Q: What surface of the target does the binder cover?

A: The target is a DUF2384 domain-containing protein from Rhodanobacteraceae. The site is a helical face where methionines, leucines and small alanines lie among arginines and histidines, offering both greasy patches and charged groups.

Q: The binder is an 82-residue minibinder, and these are the sequences.

Target: MNAIEEGVLSMHNSESFKHMGARLEELHAAREQAAFAAFSMLEERWNEFSDMLIIGLGDRTRAVWWMCTRQRSLEGKNAYQVIADGEQDRLWDVVEDLCGTQEC

Starting binder: MPKTKEEVLEEIIQGLRENKEEIVEAMMESEEAFDEVMEEIKEKFRENGIDPEENPLYMLQILDDLIDNDELAAKLKKKAEQ

Here is the predicted structure of the unmutated complex.
Amino acid sequence: MNAIEEGVLSMHNSESFKHMGARLEELHAAREQAAFAAFSMLEERWNEFSDMLIIGLGDRTRAVWWMCTRQRSLEGKNAYQVIADGEQDRLWDVVEDLCGTQEC
Amino acid sequence: MPKTKEEVLEEIIQGLRENKEEIVEAMMESEEAFDEVMEEIKEKFRENGIDPEENPLYMLQILDDLIDNDELAAKLKKKAEQ
């Protein structure tokens, strides 16, 4: 198969990319469901912190994703990793400083 | 001493990584295949005494790995070049 035919086959893989895109959307949806479920557990177990984070970021969805995102202020860990390491006081201080740039 | 939840999670992740291309290919075949693979991942947690419904953080970490993995990106790139 020559390079031109391979390029045409790659371009004509649009149906394969649509199918693959649908499966990737399902992966993202499952990840989103897990992220929101984890945040619900955080709200139940440490509501003072989750409330502060929501206020500091402006909405709950941003707080959900902030918890899952690696942060420079957390030395490249996400907030759930910091909690797992037993460093909840440090996490509190970081979010308190985040709220200090906005009135909390 | 019994394994920690973190040790069990790492073993599951390592097993998924070793077979990741086959797992991702199966997940991409159909909605039914996707659901079967998702249930198989959950059953691996249950076999190790971890309820995936009570431990959403473990599912989040697995799914993070599947979505952002360089191996998936490399496979899609390689397929596009063929």

How should I read your answers?

A: Every structure and every shift in binding here is computed, not measured. The starting binder has no reliably predicted position on the target. It is our first working design, and each mutant is built on and compared with the working design of the moment.

Q: Does D70Y give the binder better predicted affinity than it starts with?

A: Yes, far better. The binder now settles into a defined pose. Y70, on its third helix, lies against the target's M20, R23, L24 and L27 and hydrogen-bonds to the backbone of M20. Aspartate is short, charged and costly to bury, whereas a tyrosine ring can cover those nonpolar side chains and the stalk of the arginine. That probably gives the binder an anchor. This mutant becomes the working design.

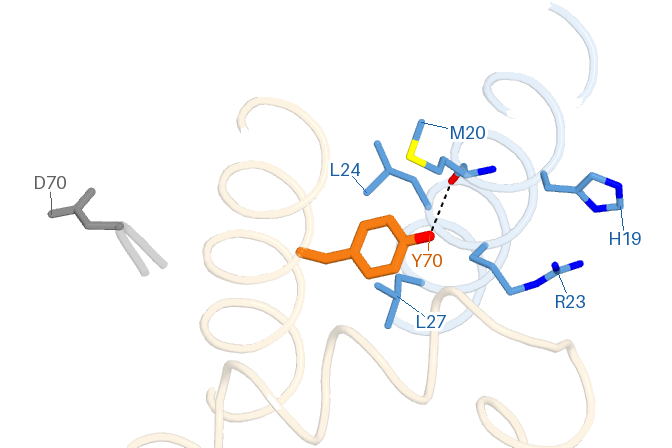
D70Y by target H19, M20, R23, L24 and L27, with the old binder overlaid on the new pose, the old side chain gray, the new one orange and target residues blue. Only one of the repeated predictions is pictured each time, with dashes for its possible hydrogen bonds; the text goes by what most predictions agree on, which may be fewer bonds.

Q: With S30E/Y70W, would you expect a stronger or weaker binder?

A: Weaker, by prediction. W70 covers the same four target residues as tyrosine but loses the hydrogen bond to M20. Binder position 30, in a loop, only grazes the target's R23 as either serine or glutamate. The bulkier ring may fit less well, though the two swaps cannot be separated. Both are dropped.

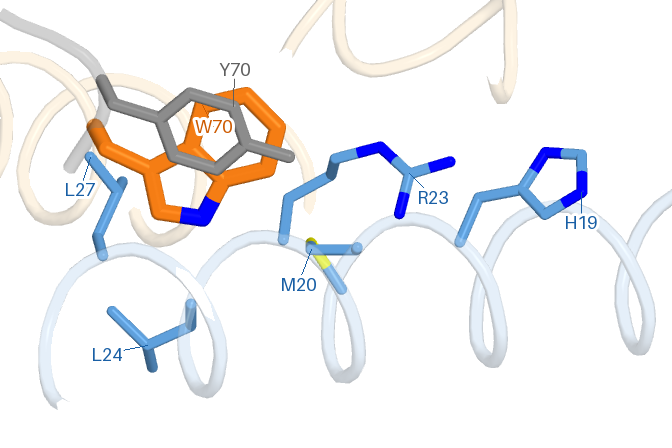
Y70W beside target H19, M20, R23, L24 and L27.

Q: Is I67V/K77G likely to make the binder stickier?

A: No, likely far less sticky. Both swaps are in the binder's third helix. I67 rests on the target's L27, H28 and R31, while the shorter valine reaches only L27. K77 brushes the target's M20, and G77 brushes M11 and F17. Lost packing at 67 could be responsible, as could glycine's tendency to loosen a helix. Neither swap stays.

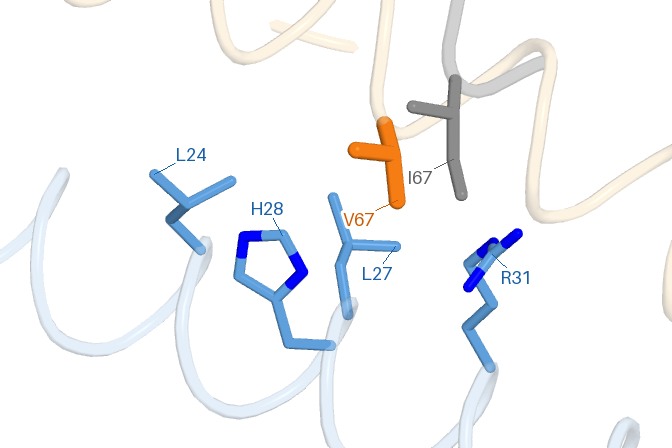
I67V with target L24, L27, H28 and R31.

Q: Does M27F/I67F improve the predicted affinity?

A: No, it is far poorer, and the binder no longer has a dependable pose. The binder's M27, in its first helix, only skims the target's R23 and L27, while I67 sits well within the interface. A rigid phenyl ring may be too bulky at either place, but the pair doesn't reveal which. The working design is unchanged.

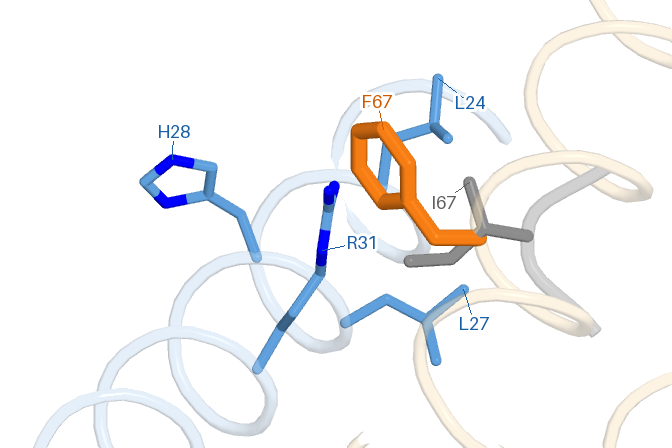
I67F with target L24, L27, H28 and R31.

Q: Would A33S make a stronger or weaker binder?

A: Neither; the prediction is comparable to before. Position 33 is in the binder's second helix and makes no lasting contact with the target as alanine or serine, so the added hydroxyl seems to have nothing to act on there. A33 stays.

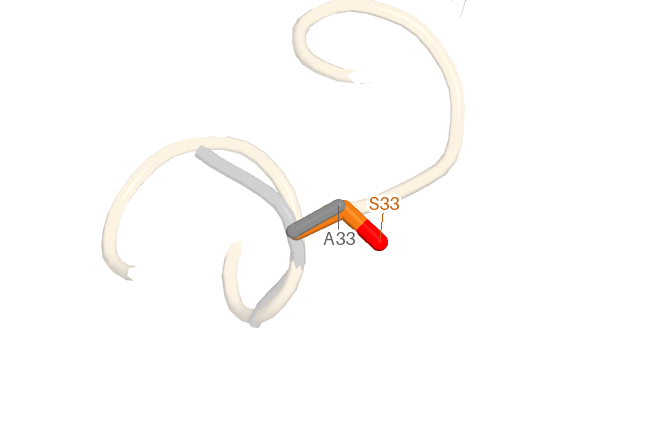
A33S, with no target residue near enough to draw.

Q: Is L60I likely to make the binder stickier?

A: No, likely unchanged. L60, on the binder's third helix, nestles among the target's R31, A34, A35, C68 and Y80. Isoleucine keeps A34, A35 and Y80. It has the same size and greasiness but branches closer to the backbone, and apparently fills enough of the space. Leucine is retained.

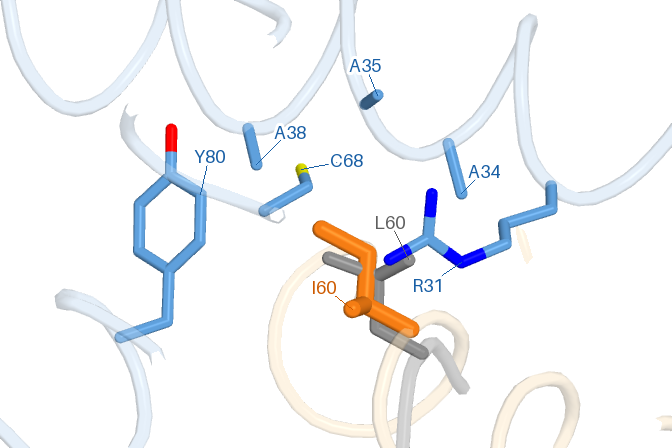
L60I among target R31, A34, A35, A38, C68 and Y80.

Q: Does L57V/Q61K give better predicted affinity than the working design has?

A: Yes, better. Both positions are on the binder's third helix. L57 touches the target's A38 and Y80, and valine keeps only Y80. Neither Q61 nor K61 holds a steady contact with the target. The contacts don't explain the gain, and neither swap can be credited alone. Both join D70Y in the working design.

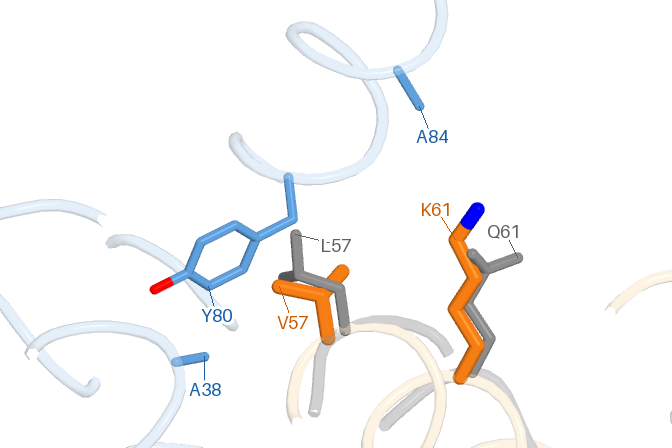
L57V and Q61K, with target A38, Y80 and A84.

Q: If M27K/L60V were made, would you expect stronger or weaker binding?

A: Much weaker, with no trustworthy pose predicted. Valine may be too short for the space that L60 fills by the target's A34, A35 and Y80. Lysine also puts a charge where the binder's M27 skims the target's R23 and L27, which could disturb the interface or the binder's own fold. Either might be the cause, and both are discarded.

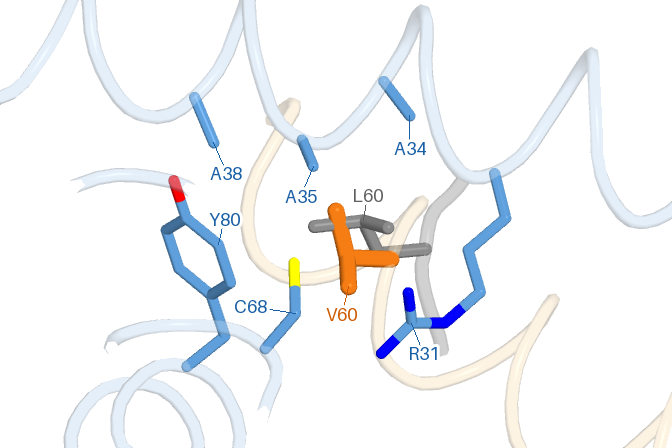
L60V among target R31, A34, A35, A38, C68 and Y80.

Q: Is Y70S likely to make the binder stickier?

A: No, likely less sticky. Serine makes only glancing contact with the target's L24 and L27, giving up the ring's packing and the hydrogen bond to M20. The binder's L66 picks up contact with L27, which apparently doesn't compensate. This lone swap suggests that a hydroxyl is not enough without the ring's reach and surface. Y70 stays.

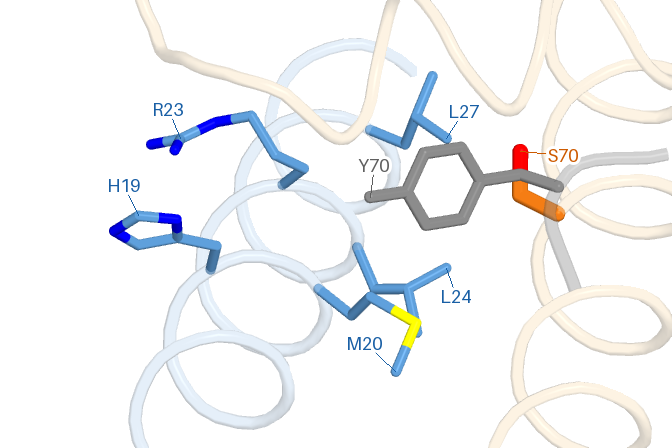
Y70S beside target H19, M20, R23, L24 and L27.

Q: Does E54K/L63V improve the predicted affinity?

A: No, it is about equal. On the binder's third helix, V63 meets the target's A30 and R31 just as leucine does. Loop position 54 stays at the fringe, grazing the target's M41 as glutamate and both M41 and R45 as lysine. Nearby contacts shuffle, with binder D64 gaining R31 and P56 losing A34. The pair seems tolerated but isn't carried forward.

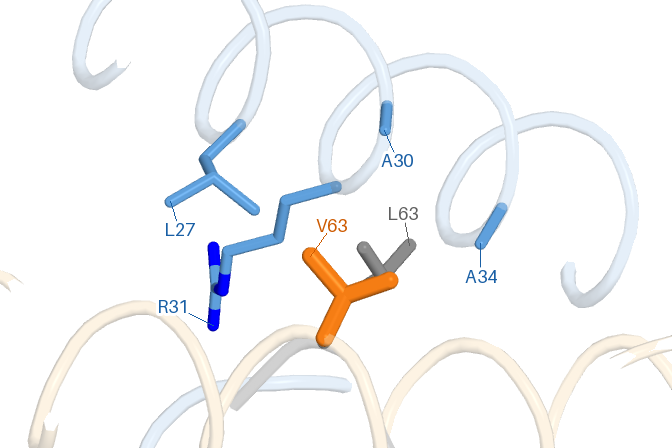
L63V with target L27, A30, R31 and A34.

Q: Would E29D give a stronger or weaker binder?

A: Neither; predicted binding is much as before. E29, in the binder's first helix, hydrogen-bonds through its backbone to the target's H19. Aspartate keeps the negative charge but only brushes H19, while binder L66 again meets L27. That hydrogen bond therefore seems to count for little. E29 remains.

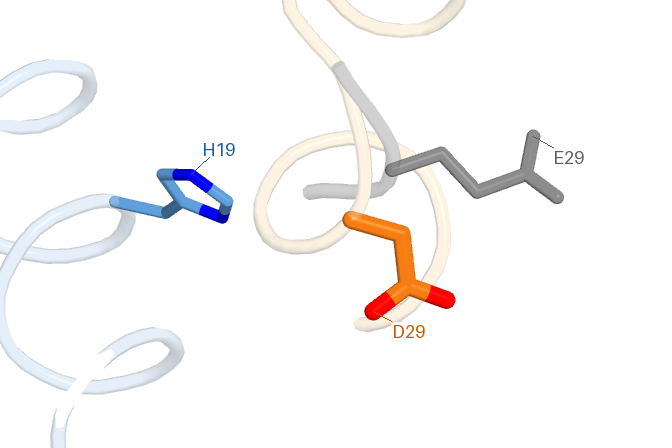
E29D near target H19.

Q: Is Y70D likely to make the working design stickier?

A: No, likely far less sticky. With the original aspartate back, position 70 has no steady hold on the target and the pose shifts. Binder E31, P56 and E71 lose their packing on the target's R23, A34 and L24, respectively. Even with V57 and K61 present, the interface appears to depend on the ring. Aspartate's larger drop than serine's fits the idea that this greasy patch disfavors a charge. Tyrosine is kept.

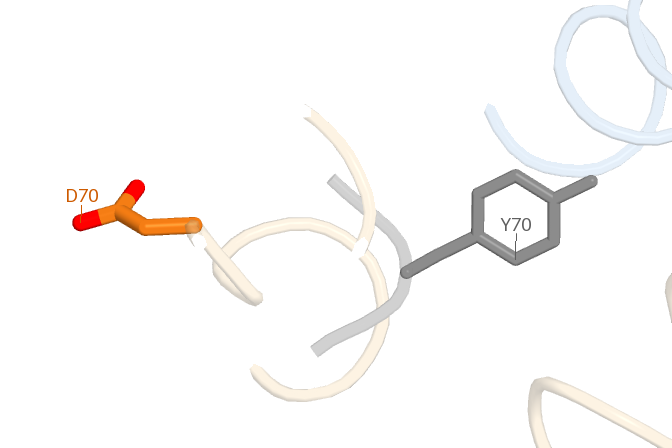
Y70D, with the old binder overlaid on the new pose and no target residue near enough to draw.

Q: Does M28W give better predicted affinity?

A: No, about equal. M28, in the binder's first helix, leans on the target's M20 and makes a backbone hydrogen bond to H19. Tryptophan keeps the M20 contact without that bond. Binder E31 and F34 also come away from R23, and P56 from A34, while L66 gains L27. Extra bulk seems to buy nothing here, so the swap is left out.

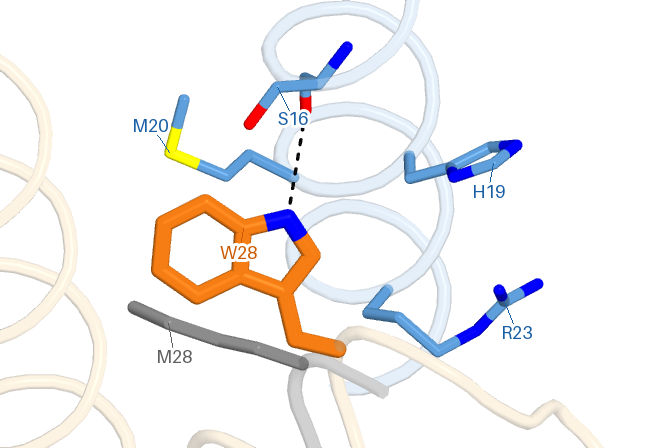
M28W with target S16, H19, M20 and R23.

Q: With M28S/A74K, would you expect a stronger or weaker binder?

A: Stronger, by prediction. S28 trades methionine's contacts with the target's H19 and M20 for one with S16. On the binder's third helix, A74 grazes M20, and the longer lysine grazes F17 and L24 too. Binder L66 gains L27, but E31 loses R23, K78 loses F17, and Y70 loses its hydrogen bond to M20. A smaller residue at 28 may let the helices settle differently, though the contacts give no clear explanation or way to divide the credit. Evidently the tyrosine's hydrogen bond is dispensable in this setting. Both swaps enter the working design.

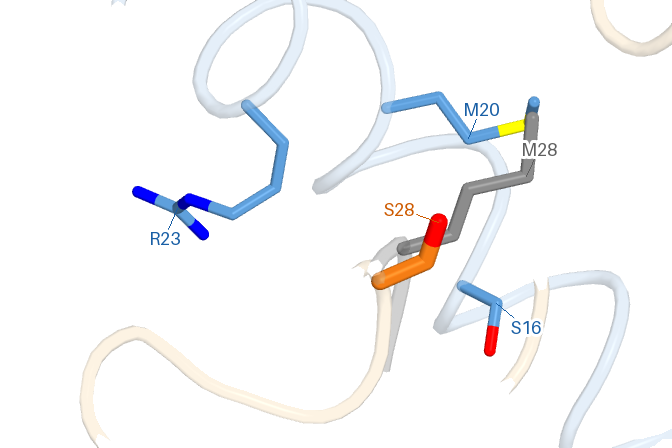
M28S with target S16, M20 and R23.

Q: On this background, is L60I likely to make the binder stickier?

A: No, likely unchanged again. Isoleucine holds on to the target's A34 and A35 and lets go of R31, C68 and now Y80 as well. Both L60I mutants suggest that covering the alanines with a nonpolar group of this size is sufficient. L60 stays.

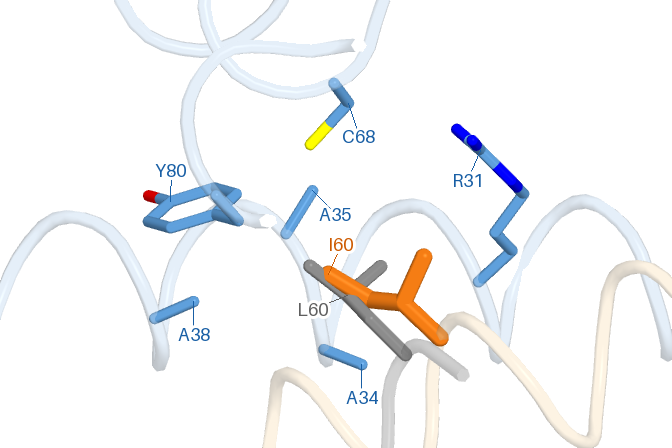
L60I among target R31, A34, A35, A38, C68 and Y80.

Q: Does L66K improve the predicted affinity?

A: No, it is far poorer, and the binder can no longer be placed with confidence. L66, on the third helix, lies against the target's L27, as do binder I67 and Y70. Lysine probably brings a charge into this nonpolar cluster, and may also unsettle the packing of the binder's own helices. The swap is rejected.

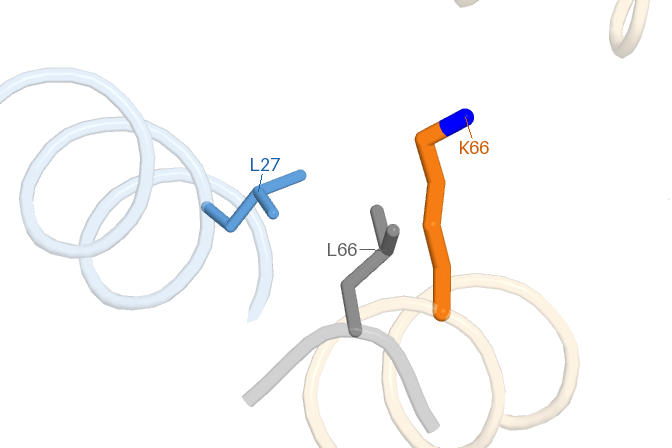
L66K next to target L27.

Q: Which design comes out best overall?

A: The one carrying M28S/L57V/Q61K/D70Y/A74K. It has a confidently modelled interface and is predicted to bind far better than the start.

Final binder: MPKTKEEVLEEIIQGLRENKEEIVEAMSESEEAFDEVMEEIKEKFRENGIDPEENPVYMLKILDDLIDNYELAKKLKKKAEQ

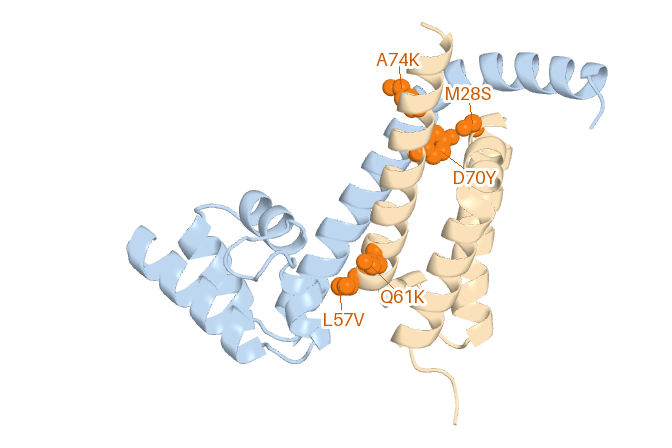
The final complex, with the target pale blue, the binder pale orange and the side chains that differ from the start as orange spheres.

Q: What does this target want from a binder?

A: The predictions favor a helix that lays nonpolar side chains along the target's face. The clearest preference is tyrosine at binder position 70, covering the target's M20, R23, L24 and L27. Beside it they favor leucine at 66 and isoleucine at 67, both on L27. Further along, leucine or isoleucine at 60 covers A34 and A35, and leucine at 63 meets A30 and R31, with valine tolerated there in a paired swap.

The final model also has binder P56 by the target's A34, A37, A38 and M41, F34 against R23, E26 and L27, and D64 in a salt bridge with R31, although no swap tests these. The predictions favor V57 with K61 and S28 with K74, each known only as a pair.

They argue against aspartate or serine at 70 and lysine at 66. Tryptophan at 70, valine or phenylalanine at 67, valine at 60, glycine at 77, and phenylalanine or lysine at 27 also warrant caution, though each fares poorly only alongside another swap. Conservative swaps at 29 and 33, away from the central packing, make little predicted difference.